A patch that mixes exposed leucine, valine and methionine with charged side chains asks two things of a binder: cover the greasy parts, and give the polar groups beside them suitable partners. The target here, a DUF4406 domain-containing protein from Bacillota, offered such a patch, mostly on helices, to a 122-residue nanobody. All structures and effects on binding came from computer prediction, and none was measured.

Target: MRIYISGAITGTNDYMQRFLKAEETLKNDYSVVNPAVVCSMLPINFTHSEYMDVCLVLLEKCDSIYMLKGWETSKGANIELTYAKNRKMNILYEENEDER

Starting nanobody: QVQLAESGGGLVQAGGSLRLSCAASGRTDSIGFMGWFRQAPGKERDFVAGIVWRVGTTYYADSVKGRFTITRDNYKNTLYLQMDSLKPEDTAVYYCKGYYREPGEMFPPSVWGQGTLVTVSS

Computed backbone of the complex, before any changes:
Amino acid sequence: MRIYISGAITGTNDYMQRFLKAEETLKNDYSVVNPAVVCSMLPINFTHSEYMDVCLVLLEKCDSIYMLKGWETSKGANIELTYAKNRKMNILYEENEDER
Amino acid sequence: QVQLAESGGGLVQAGGSLRLSCAASGRTDSIGFMGWFRQAPGKERDFVAGIVWRVGTTYYADSVKGRFTITRDNYKNTLYLQMDSLKPEDTAVYYCKGYYREPGEMFPPSVWGQGTLVTVSS
């Protein structure tokens, strides 16, 4: 199964830490797509829209999405979650998995 | 295609300093993002610091900001971690991880080094 990590980036100082931690946690059970790493390797002169276009293509190639804590306040994460729901992807949420 | 080897670990007293090195070999022109992770006994491997290889943008975990500095040497293909003001809670095996570009692959593969032990005594 291939899983896409979704969460807040704009307005946070620790987003790379959170995405990389999530990647290491998920790696045991999934092929992980980490858009924070992918986007960091793109040309620095990409616009925000161009970064988002890349991220949506990455998400399109996944069967699952993993929502980091704090996603609710992120416009990008909400767009990605809406896409995932419309495509009936598997949806997982950070920390709620321990309660299951 | 890319191999990583860490060095520079050891025993140091709290408040001291160490410098870790991670030498990359193989297809080093394909390196995109590199970082340091650490694993304390019984814990998950946690992110410490990372750098975008070509442009030099850096990222730090909150727990190490202001104490650790990540740098790279493009000529030697070597990643460094300068660790200052070390604390006992920094005791861990430190791993280098590199993400690299593979032609025809949309998702960058990654590789780990073998780790170097850092022990910080009180």

Residues are numbered sequentially along each chain, without an antibody numbering scheme. The starting design was the first running best, and changes were always made in the nanobody.

## Mutant 1

Tyr59Phe/Tyr99Phe came out behind in the prediction. Each change removed a hydroxyl. Position 59, in CDR2, still lay against the target's Tyr15 and Met16 but lost its hydrogen bond to Tyr15. Position 99, in CDR3, kept the target's Leu20 and Val37 but lost its packing and hydrogen bond with Glu23. Either loss could explain the decline.

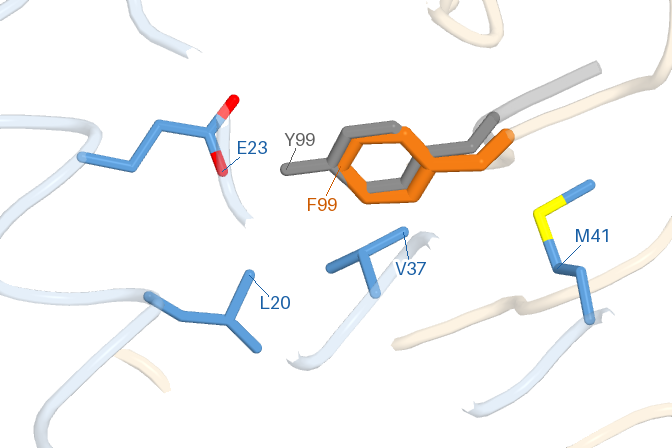
Tyr99Phe beside target Leu20, Glu23, Val37 and Met41, with the old side chain gray, the new one orange and the target's residues blue. The close-ups each come from a single predicted structure, whose polar contacts are dashed; some don't hold up in repeat predictions, and the text doesn't count them.

## Mutant 2

Val55Thr/Tyr59Glu left predicted binding about level, and the running best stayed. In CDR2, Thr55 only grazed the target's Ile44, which valine had packed against. Glu59 hydrogen-bonded to the target's backbone from Tyr15 to Gln17, and to the Gln17 side chain. A carboxylate suits backbone NH groups, so new polar contacts may have offset lost packing.

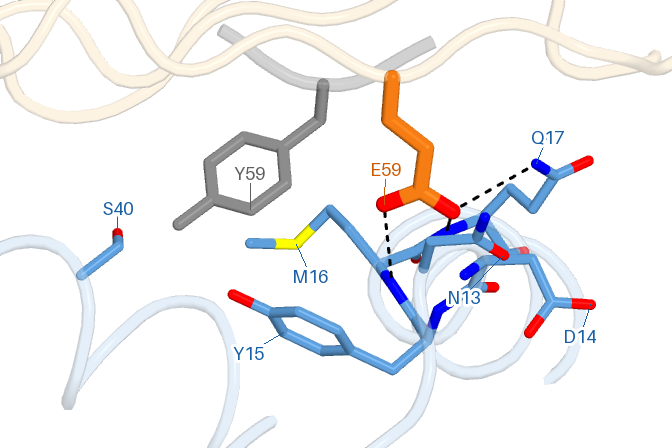
Tyr59Glu with target residues Asn13 through Gln17 and Ser40.

## Mutant 3

Tyr59Arg/Arg101Phe was a far poorer predicted binder, with no dependable docked structure. Arginine, a hydrogen-bond donor, would plausibly suit the backbone around the target's Tyr15 badly. In CDR3, phenylalanine could not reproduce Arg101's hydrogen bond to the backbone of the target's Met41.

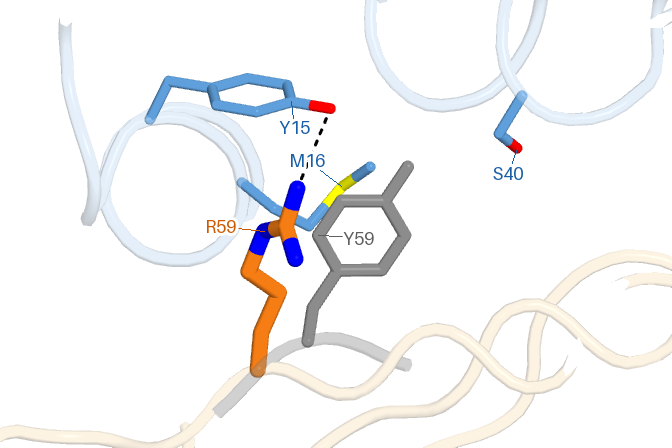
Tyr59Arg near target Tyr15, Met16 and Ser40.

## Mutant 4

Phe33Met/Tyr99Phe was predicted to impair binding severely, leaving the nanobody's placement uncertain. Phe33, in CDR1, had covered the target's Met16 and Leu20. Swapping its ring for a flexible chain, while also removing Tyr99's hydroxyl, may have loosened both sides of the contact around Leu20.

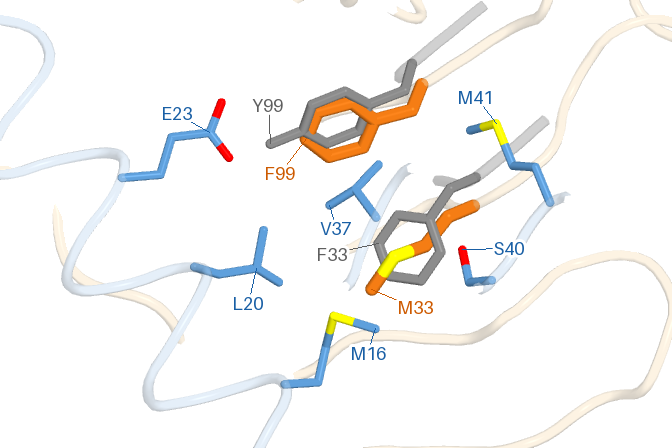
Phe33Met and Tyr99Phe amid target Met16, Leu20, Glu23 and Val37.

## Mutant 5

Gly32Pro/Phe33Asn fell far behind in the prediction and gave no reliable complex. Asparagine is small and polar, a poor cover for the target's Met16 and Leu20. Gly32 had only brushed the target's Met41, but proline could have distorted CDR1.

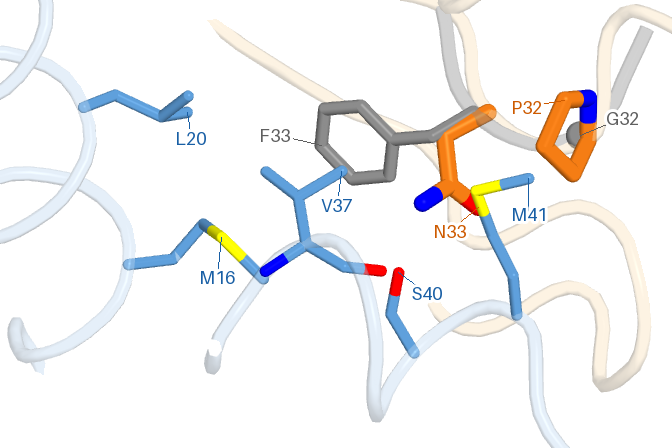
Gly32Pro and Phe33Asn overlaid on the earlier pose, near target Met16, Leu20 and Met41.

## Mutant 6

Val52His/Pro108Tyr was expected to be a much weaker binder, and its docking was unresolved. Val52, in CDR2, had rested on the target's Ser40, and Pro108, in CDR3, on Val38 and Met41. Both replacements are bulkier, so crowding is a possible cause.

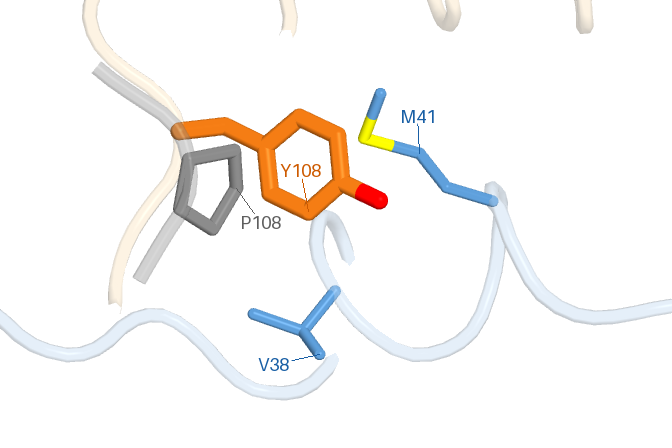
Pro108Tyr beside target Val38 and Met41.

## Mutant 7

Tyr99Arg/Phe107Glu was predicted to diminish binding sharply, with no trustworthy placement. Opposite charges were available, the target's Glu23 for Arg99 and its Arg2 and Lys61 for Glu107. But the original CDR3 rings had also covered the target's Leu20, Val37, Val33 and Leu58, where charged groups would probably fit poorly.

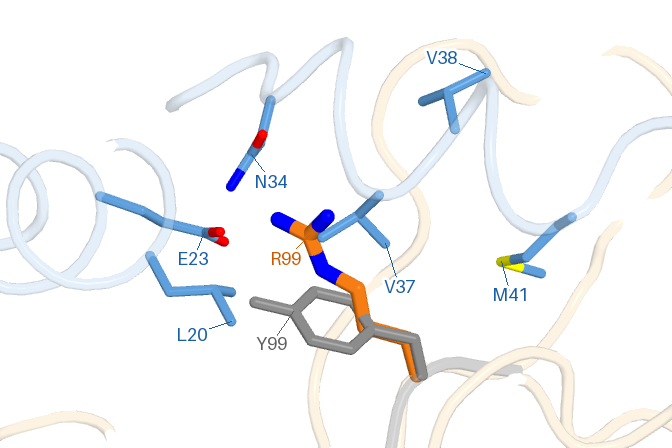
Tyr99Arg overlaid on the earlier pose, near target Leu20, Glu23 and Val37.

## Mutant 8

Pro108Lys/Ser110Trp came out far behind in the prediction, without a settled binding mode. Lysine put a charge where proline had met the target's nonpolar Val38 and Met41. Tryptophan added bulk at a CDR3 position that had just reached the target's Lys27. Either might have displaced the loop.

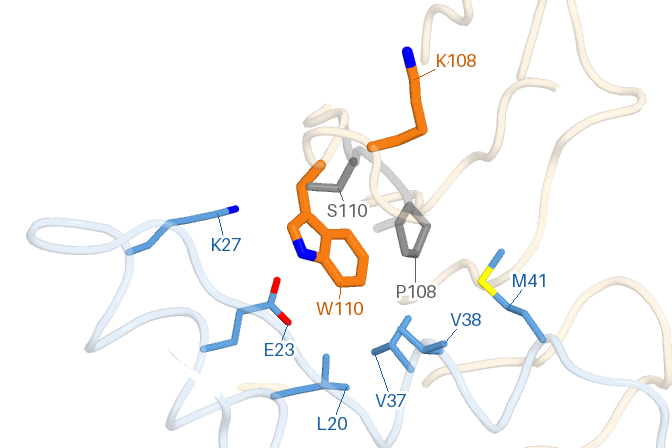
Pro108Lys and Ser110Trp overlaid on the earlier pose, near target Lys27, Val38 and Met41.

## Mutant 9

Val52Ile/Tyr99Asn was a much poorer predicted binder and could not be placed reliably. Isoleucine added a carbon next to the target's Ser40. Asparagine can form hydrogen bonds, but is probably too short to span the target's Leu20, Glu23 and Val37 as tyrosine had.

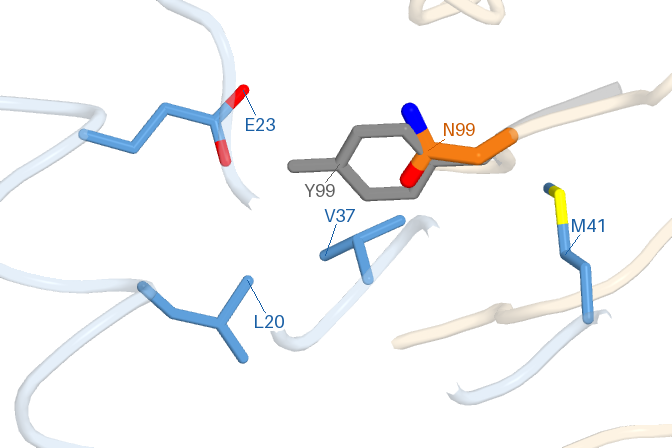
Tyr99Asn facing target Leu20, Glu23, Val37 and Met41.

## Mutant 10

Arg54Asn/Tyr99Asn was also predicted to impair binding heavily, with no clear docking. Arg54, in CDR2, had made only glancing contact with the target's Pro43. That points to the loss of Tyr99, shared with the previous mutant, as the likelier cause.

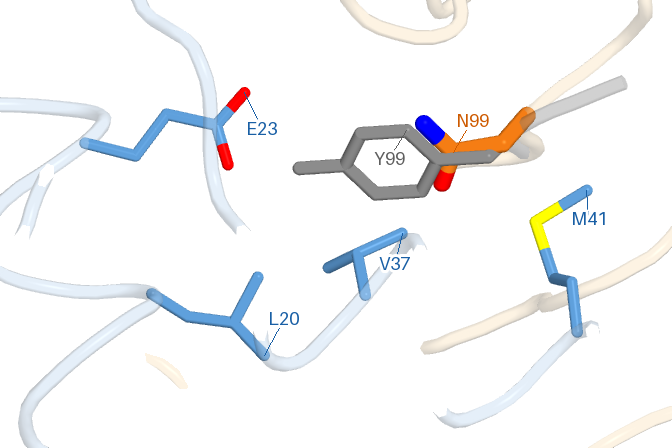
Tyr99Asn overlaid on the earlier pose, with target Leu20, Glu23, Val37 and Met41.

## Mutant 11

Ser30Arg/Val52Ala was predicted to improve binding and became the running best. Position 30, in CDR1, had no consistent target contact before or after. Ala52 still touched the target's Ser40, while the nanobody's Met106 newly reached Lys61 on the target. A smaller residue at 52 may have allowed a snugger fit, though the two changes were not separated.

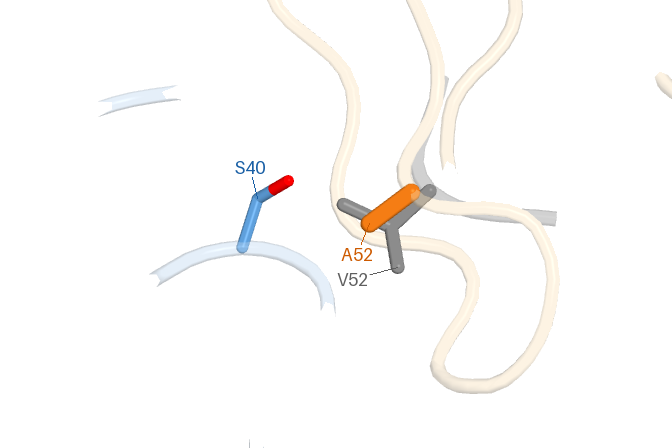
Val52Ala beside target Ser40.

## Mutant 12

Met34Ile/Met106Ile came out ahead in the prediction, and both changes were carried forward. Position 34, in CDR1, made no lasting target contact in either form. In CDR3, Met106 had touched the target's Val57, Leu58 and Lys61, whereas Ile106 kept only Lys61. The contacts do not explain this gain.

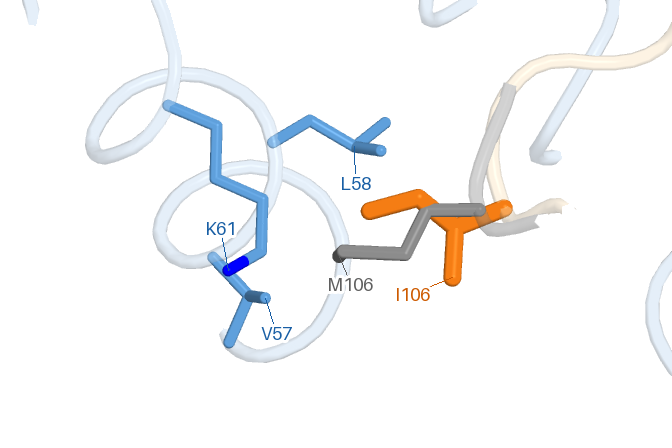
Met106Ile near target Val57, Leu58 and Lys61.

## Mutant 13

Tyr99Met/Ser110Asp was expected to be a far weaker binder, and no dependable complex emerged. Methionine is greasy enough for the target's Leu20 and Val37 but cannot donate a hydrogen bond to Glu23. Ser110 by now hydrogen-bonded to the target's Lys27. Aspartate might have paired with that lysine, but would also have brought negative charge near Glu23.

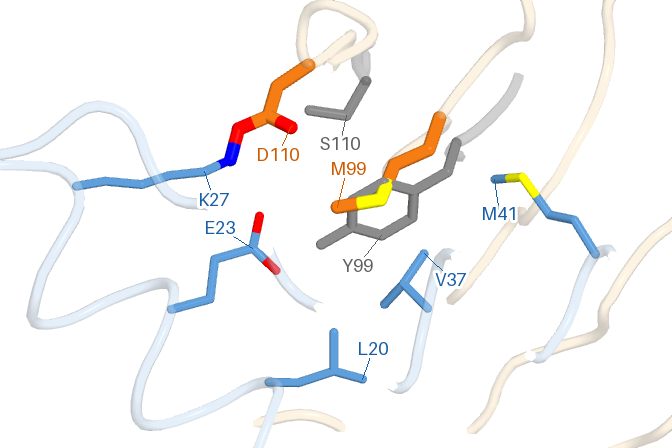
Tyr99Met and Ser110Asp with target Leu20, Glu23, Lys27 and Val37.

## Mutant 14

Tyr100Phe/Arg101Val made little difference to predicted binding and was not kept. Position 100, in CDR3, only skimmed the target's Met41 with either ring. Val101 gave up arginine's packing and backbone hydrogen bond with Met41, while the nanobody's Tyr99 gained contact there. Arg101's hydrogen bond therefore seemed dispensable.

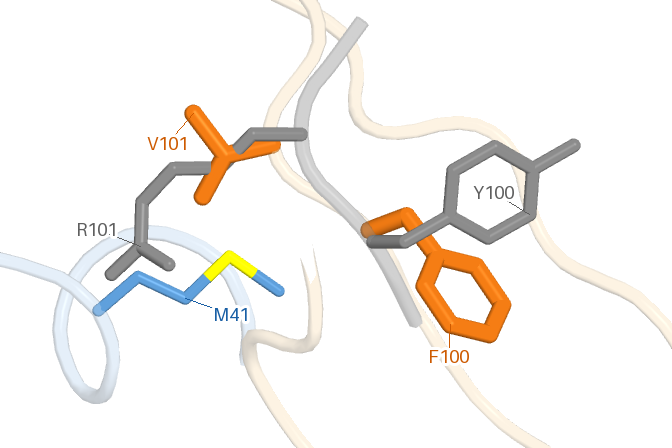
Tyr100Phe and Arg101Val beside target Met41.

## Mutant 15

Tyr59Arg/Ile106Thr was predicted to diminish binding greatly, leaving the docking uncertain. Threonine offered less nonpolar surface to the target's Lys61, and arginine again replaced the ring that lay on Tyr15 and Met16. Together with mutant 3, this cast suspicion on Arg59 without isolating it.

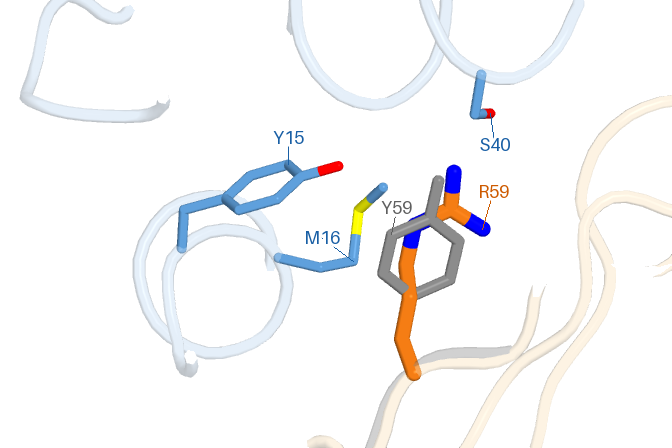
Tyr59Arg overlaid on the earlier pose, near target Tyr15, Met16 and Ser40.

## Mutant 16

Glu105Ser/Phe107Met was a better predicted binder and took over as the running best. Position 105, in CDR3, had no regular target contact either way. Phe107 had lain on the target's Arg2, Val33, Leu58 and Lys61; Met107 instead met Val33, Asn34 and Val37, and neighbouring Ile106 picked up Arg2 and Val33. Flexible methionine may have let the loop repack, although Arg101's hydrogen bond and Pro108's contact with the target's Val38 were lost.

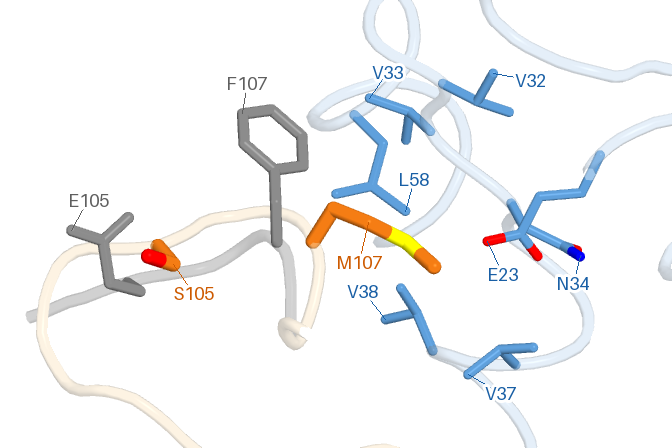
Glu105Ser and Phe107Met near target Val33, Asn34, Val37 and Leu58.

## Mutant 17

Phe33Met/Met107Ile came out behind in the prediction. Met33 kept the target's Met16 but lost Leu20. Branched Ile107 shifted to the target's Ser31, Val32 and Val33, leaving Asn34 and Val37. Ile106 and Pro108 regained the target's Leu58 and Val38, respectively, which apparently did not compensate.

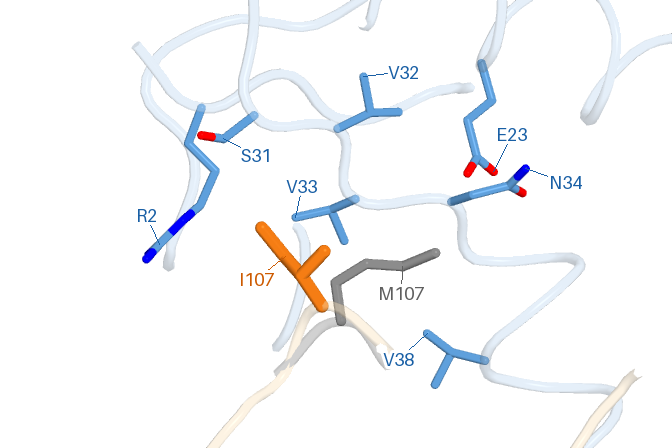
Met107Ile near target Ser31, Val32, Val33 and Asn34.

## What the target wants

The best design overall was mutant 16, carrying Ser30Arg/Met34Ile/Val52Ala/Glu105Ser/Met106Ile/Phe107Met. It was a far better predicted binder than the start, with a confidently modelled interface.

Final nanobody: QVQLAESGGGLVQAGGSLRLSCAASGRTDRIGFIGWFRQAPGKERDFVAGIAWRVGTTYYADSVKGRFTITRDNYKNTLYLQMDSLKPEDTAVYYCKGYYREPGSIMPPSVWGQGTLVTVSS

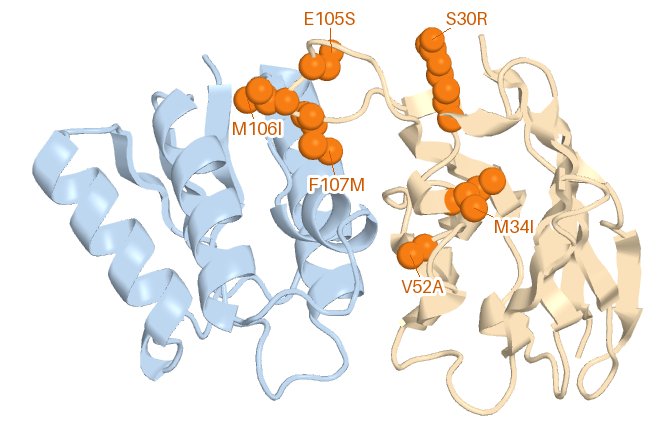
The final complex, with the target pale blue, the nanobody pale orange and side chains that differ from the start as orange spheres.

The predictions favor aromatic cover for the target's Leu20, supplied by the nanobody's Phe33, Tyr99 and framework Phe37 and Phe47. Tyr99 combines that cover with a hydrogen bond to the target's Glu23, and every mutant replacing it fell behind, as did every one replacing Phe33. The nanobody's Lys97 formed salt bridges with Glu23 and Glu24 in both the starting and final models, but was never varied.

Around this core, the predictions favor a small residue at 52 against the target's Ser40, and nonpolar Ile106, Met107 and Pro108 over its Val33, Val37 and Met41. Position 59 accommodated tyrosine or glutamate near the target's Tyr15, and positions 100 and 101 appeared forgiving. Since changes always came in pairs, these preferences remain inferences. The predictions argue against arginine at 59, extra bulk at 52 or 108, and charged side chains in place of the nonpolar contacts at 99, 107 and 108.